# Designing an antibody Fv against ribosomal protein eL31

How do you grip a surface where acidic side chains, long arginines and lysines, and hydrophobic patches all lie together? Each polar group you cover gives up water and needs a partner in return. That is our problem on eL31, a protein of the large ribosomal subunit of Aeropyrum pernix. All structures and binding effects here are computed rather than measured, and may be mistaken.

Our target: MPSEGTWVYVVNLRRVYWGRRTRRAIRAVRMVREFVRRHTKADEVVIDNELNNYIWSRSREKPPARVKIIVSIREEEPEEGGERIRKAVVRLAGRKLRPGRYKG

Our starting Fv: VH: QVQLQQSGPRLVRPSQTLSLTCAISGDSVSSDDAAWSWIRQSPSRGLEWLGRTYYRSDWYNDYAVSVKSRITVNPDTSRNQFTLQLNSVTPEDTALYYCARHDYDSFGYYFDYWGQGTLVTVSS VL: QSALTQPASVSGSPGQSITISCTGTSSDVGGWNYVSWYQQHPDKAPKVLLYEVSDRPSGVSSRFSGSKSGNTASLTISGLQAEDQADYHCSSYTYDSTYVFGGGTKLTVL

Predicted starting complex, target first:
Amino acid sequence: MPSEGTWVYVVNLRRVYWGRRTRRAIRAVRMVREFVRRHTKADEVVIDNELNNYIWSRSREKPPARVKIIVSIREEEPEEGGERIRKAVVRLAGRKLRPGRYKG
Amino acid sequence: QVQLQQSGPRLVRPSQTLSLTCAISGDSVSSDDAAWSWIRQSPSRGLEWLGRTYYRSDWYNDYAVSVKSRITVNPDTSRNQFTLQLNSVTPEDTALYYCARHDYDSFGYYFDYWGQGTLVTVSS
Amino acid sequence: QSALTQPASVSGSPGQSITISCTGTSSDVGGWNYVSWYQQHPDKAPKVLLYEVSDRPSGVSSRFSGSKSGNTASLTISGLQAEDQADYHCSSYTYDSTYVFGGGTKLTVL
């Protein structure tokens, strides 16, 4: 099992447009978090401010249909005697970065 | 190639506002692949990141907690530059001030281009 | 006080290896792999040596290497040379979307 690494994904967010307009950006952020948990088995997902700002950039009702993200995975022990956890930090990827595995 | 050229006064009196400008060539301040920071350096505290401005469909800022109540970092797209405004300065704000670019397309949160530095003295 | 702890100084002889430590918390150094190292010669701006703990930008010598264990990152300089005499700074991104630096380490080449 790969324990740490860095990946670039494109997340399809079009499904958020199937529901209420006023909740689309909230659902978009949730979809990103769920996507990361599913693909990396992360126990904890931290969304960087730049990605969150991008998703909300026009309004809560008009999130982008797709978003490119960088996901960095680390396993750590949260405190003495605690179980090891997988933690993902999720960032907005630049336009030029191609999807794929980059480190790990 | 990106270059950052700083300008601004080098002496500021206590309680006044410190203002510095960083002119950008080789990139755009509104590039959504970058962020633009101010960092200062003093013998007692070393390097200290102060804040940044960046464009991601709109303009945003992040500021260090230690200066958040006094700092503003603004872009100027017409002149392709960004500014630091630090209010209510004290002698503890005396430092060498740098502007720097944070390349968002790189995988590290690191500063790849730095200005030349401006030594600002705060004294009466 | 700096957010990250570095030794104030280290020294070594030409040809030796030296290591500089950088200790933070689980919300910065220990949280993510976003640690960078900068070299700064007198009267010059810092120049990045390593990012993401251990990656080298183009043009940086392979004599510079990095690692991390827990909340402590390390910069190792092998084959020490006179030109390595400089200040070295570590930095880390934080969970609050801010950036923090260590206090700096003066390397003296004997």

HC and LC mark the binder's heavy and light chains, each numbered sequentially. Residues without a prefix belong to the target. We compare each mutant with the baseline, the best design so far.

1. Carrying HC D33->S + LC S36->H + LC D55->N, the binder is predicted to bind slightly less well. The two aspartates had formed salt bridges with R95 and K103, while LC S36 had no stable contact. The mutant cannot be placed reliably, so the cause stays open.

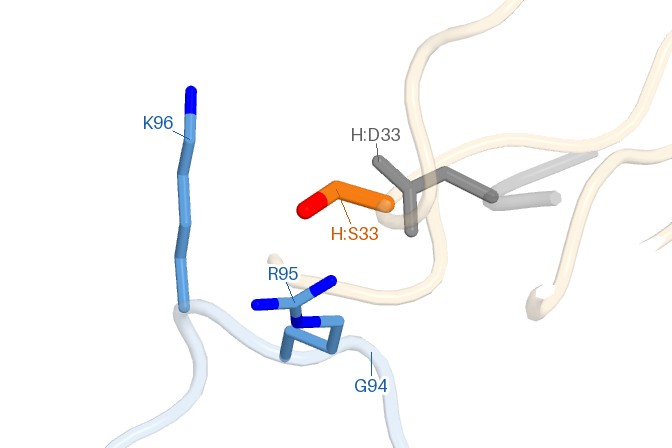
HC D33->S near G94, R95 and K96, with the old side chain gray, the new one orange and target residues blue. Dashes in these pictures mark polar contacts in a single prediction; the text counts only contacts that most of the models share.

2. HC D33->S + HC S106->Y + LC D55->N is expected to leave affinity about intact, and we keep the baseline. Both salt bridges go, suggesting they are worth little. In CDR-H3, tyrosine keeps serine's hydrogen bond to R91, which uses the binder's backbone.

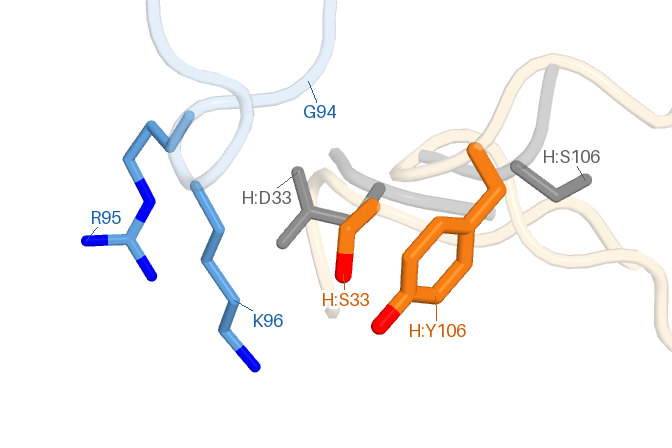
HC S106->Y and HC D33->S, with G94, R95 and K96.

3. Introducing HC D33->S + LC Y34->L + LC S97->Y lowers predicted affinity. LC Y34 had hydrogen-bonded to S72 and lain against V89 and R91; LC S97 had bonded to D48. Leucine lacks the hydroxyl and tyrosine may crowd D48, but without a reliable model that is conjecture.

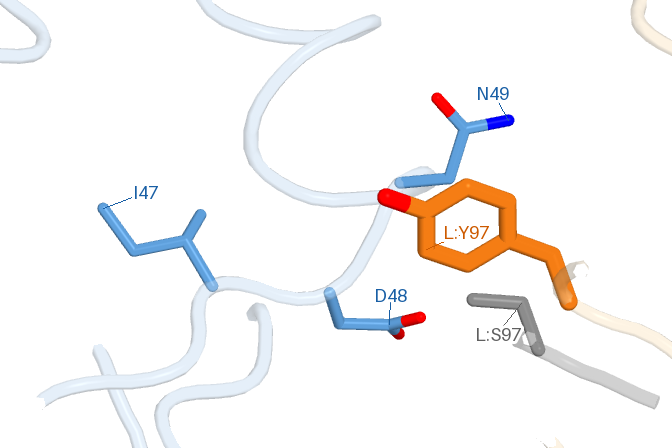
LC S97->Y beside I47, D48 and N49.

4. With HC D33->S + LC N33->D + LC D55->N, modelled binding is essentially unchanged, and the baseline stays. In CDR-L1, aspartate turns a glancing contact with R74 into a salt bridge, while the bridges from the two replaced aspartates disappear.

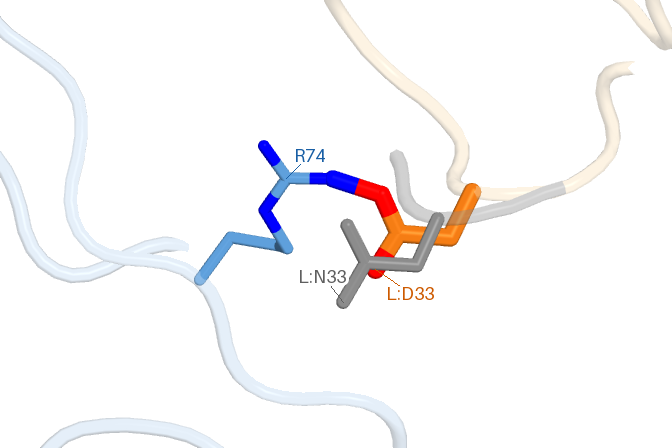
LC N33->D beside R74.

5. HC D33->S + LC D55->N + LC Y99->W is expected to raise affinity, and becomes our baseline. Neither ring at LC 99, in CDR-L3, steadily touches the target. LC N33 gains a hydrogen bond to S72, but the same two salt bridges go, as do CDR-H3 bonds to R91 and D48. These contacts do not explain the gain.

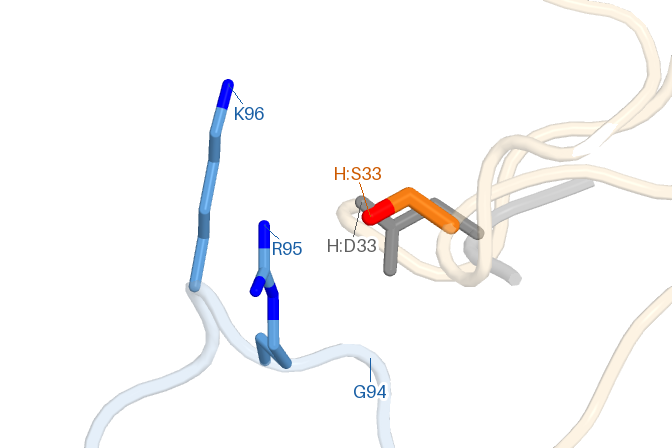
HC D33->S near G94, R95 and K96.

6. Introducing HC R56->Y alone slightly lowers predicted affinity. In CDR-H2, arginine had rested on L92. Tyrosine also covers Y54, A93 and R95, and bonds to the backbone of A93. However, HC D32 loses its salt bridge to R95, and packing on E50 and N53 is lost, perhaps outweighing the local gain.

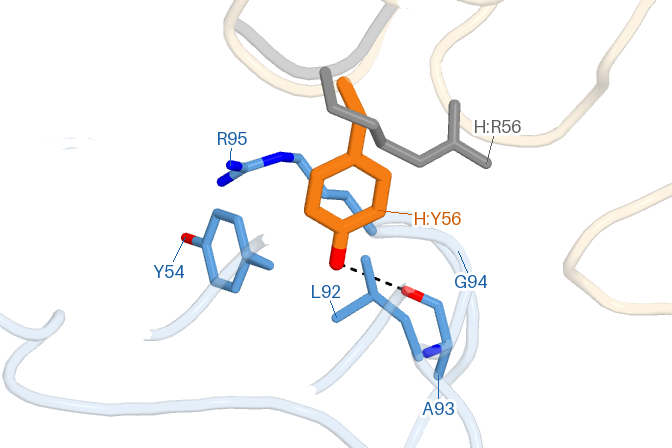
HC R56->Y among Y54, L92, A93 and R95, with the old binder laid onto the new pose.

7. Carrying HC R56->Y + LC N33->D + LC D96->S, the binder is slightly improved in predicted binding, and we adopt all three. The tyrosine sits much as before, LC D33 trades the S72 bond for a salt bridge with R74, and LC 96 still only grazes N49. Given mutant 6, the light-chain pair appears to supply the benefit.

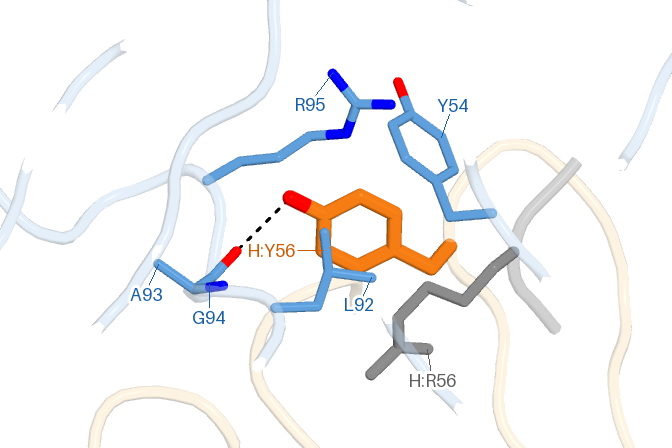
HC R56->Y with Y54 and L92 through R95.

8. HC Y56->T + LC G30->Q + LC W32->A is expected to lower affinity. Threonine reaches only Y54, and glutamine meets V89 where glycine's backbone had bonded to R74. Alanine gives up tryptophan's packing against D48 and V89. The binder shifts, plausibly because two large rings no longer seat it.

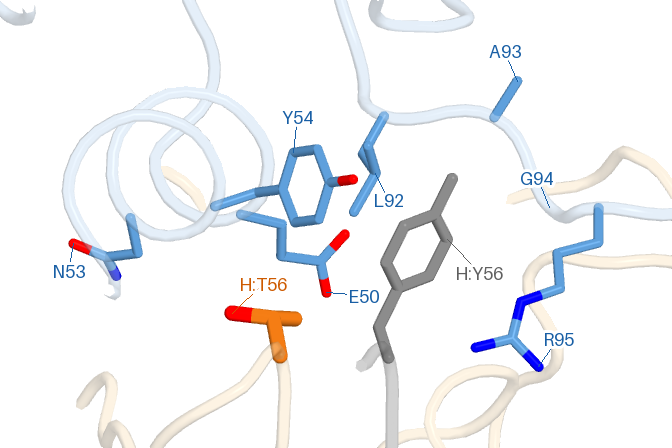
HC Y56->T with E50, N53, Y54 and L92 through R95.

9. Introducing HC Y56->R + LC G31->A + LC S96->D lowers computed affinity. Arginine keeps only the L92 contact, while the light-chain changes add backbone hydrogen bonds to R74 and N49. It is tempting to blame the lost ring, but arginine was slightly favored when we compared them alone, so the cause is unclear.

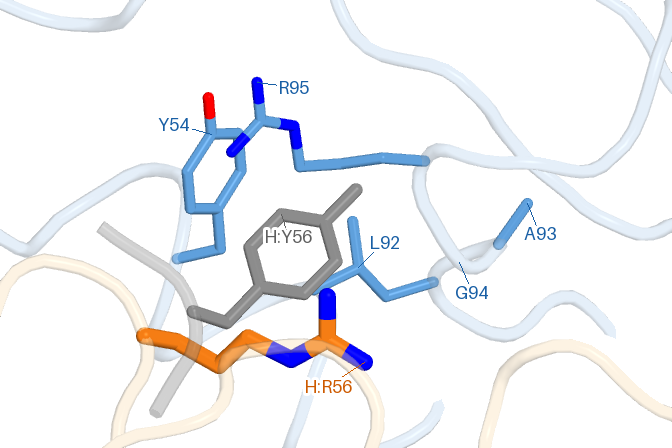
HC Y56->R with Y54 and L92 through R95.

10. With HC A35->S + HC Y56->R + LC S36->T + LC E52->Y, predicted binding improves, giving a new baseline. In CDR-L2, glutamate had merely brushed T6; tyrosine hydrogen-bonds to T6 and S72 and lies against T6 and K103. HC 56 again keeps only L92, and the other two positions make no lasting contact. The new ring is a plausible contributor, though four changes share the credit.

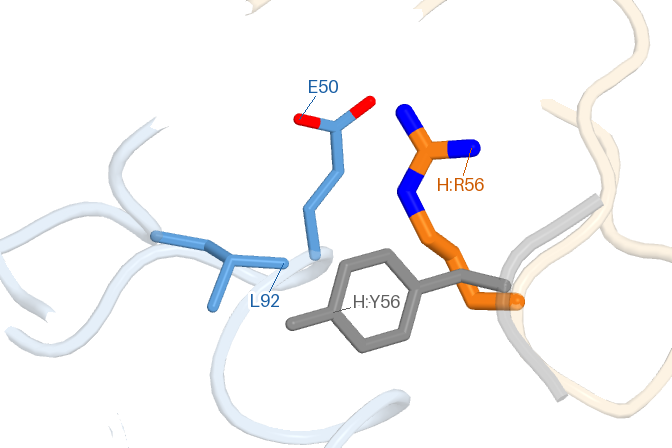
HC Y56->R near E50 and L92, with the old binder laid onto the new pose.

11. HC S35->A + HC D58->K + LC S26->K is expected to reduce affinity. None of these positions had a steady contact; now HC K58 touches S57 and LC K26 forms a salt bridge with E79. Meanwhile, light-chain contacts with R74, R91 and T6 are lost, which may cost more than the bridge earns.

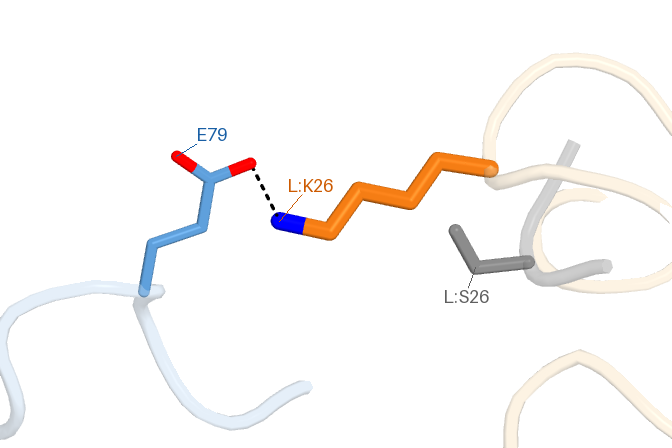
LC S26->K beside E79.

12. Introducing HC S35->A + HC D58->K + LC S96->Y slightly weakens predicted binding. Lysine again reaches S57, while alanine and tyrosine, like the serines before them, find no stable partner on the target. The contacts offer no explanation.

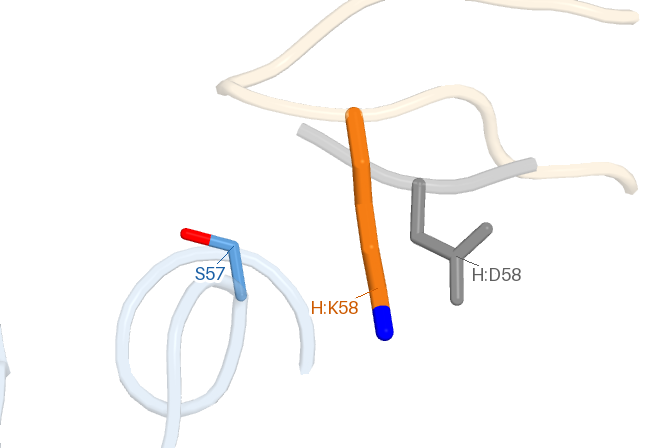
HC D58->K beside S57.

13. Carrying HC D58->K + HC Y109->W + LC R56->K, the binder is predicted to bind better, and becomes the baseline. In CDR-H3, tryptophan gives up tyrosine's hydrogen bond to E50 but stays against R91, and a broader ring may suit that arginine. The lysines make little or no contact, while LC N55 gains a bond to K103. We cannot separate the three contributions.

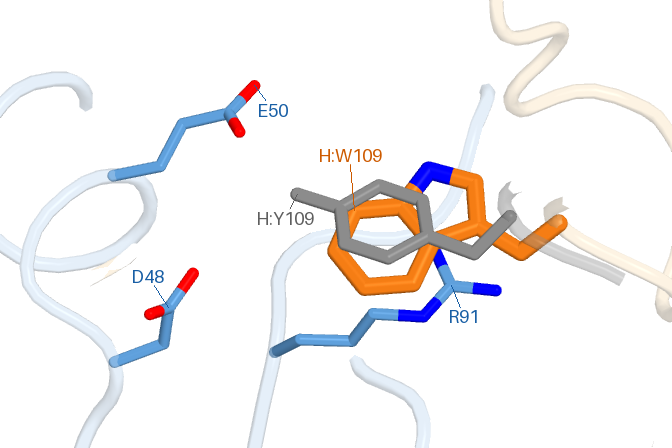
HC Y109->W with D48, E50 and R91.

14. HC S35->A + HC S57->E + HC H102->E is expected to lower affinity. HC E57 lies against the target's S57 and R58 but loses serine's hydrogen bond; the other two positions still lack steady contacts. HC R52 also loses its salt bridge to E50, so added negative charge may disturb the hold on this acidic spot.

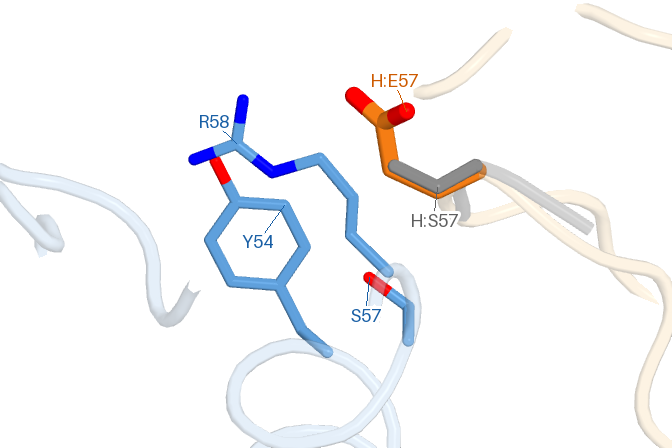
HC S57->E with the target's Y54, S57 and R58.

15. Introducing HC Y104->K + LC Y52->E sharply lowers predicted affinity. In CDR-H3, lysine replaces tyrosine's packing and hydrogen bond at E50 with a salt bridge, keeping the backbone bond to G94. Glutamate loses the hold on T6, S72 and K103. Charge seems a poor substitute for at least one of these rings.

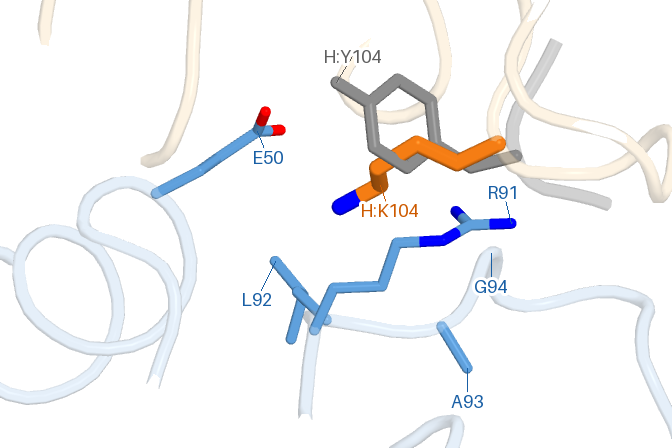
HC Y104->K with E50 and R91 through G94.

The best design is therefore mutant 13. It is predicted to bind far better than the starting Fv, with moderate confidence in the modelled interface.

Its sequence: VH: QVQLQQSGPRLVRPSQTLSLTCAISGDSVSSDSASWSWIRQSPSRGLEWLGRTYYRSKWYNDYAVSVKSRITVNPDTSRNQFTLQLNSVTPEDTALYYCARHDYDSFGWYFDYWGQGTLVTVSS VL: QSALTQPASVSGSPGQSITISCTGTSSDVGGWDYVTWYQQHPDKAPKVLLYYVSNKPSGVSSRFSGSKSGNTASLTISGLQAEDQADYHCSSYTYSSTWVFGGGTKLTVL

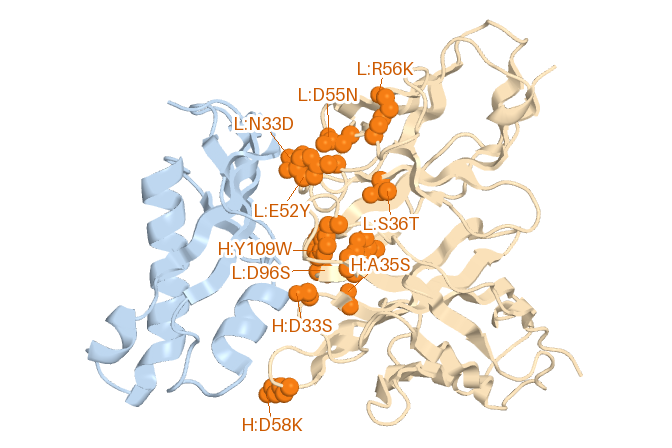
The final complex, with the target pale blue, the binder pale orange and side chains that differ from the start as orange spheres.

So what does this target want? Over its strands, the predictions favor aromatic rings: HC W109, LC W32 and LC Y34 around R91, HC F107 on T6 and Y102, and LC Y52 combining packing with hydrogen bonds to T6 and S72. At its acidic residues, they favor hydrogen-bond donors: HC R52, HC R56 and HC Y104 for E50, and LC Y93 and LC S97 for D48.

Aspartates at HC 32 and LC 33 pair with R95 and R74, whereas those at HC 33 and LC 55 appear dispensable. LC W99 and HC S35 accompany predicted gains without steady target contacts, so they seem worth keeping.

The predictions discourage replacing the light chain's contact rings with small or charged side chains, and adding glutamates at HC 57 and HC 102, though that evidence comes from combined changes. They also caution against pursuing a new salt bridge or extra packing at the expense of contacts already in place.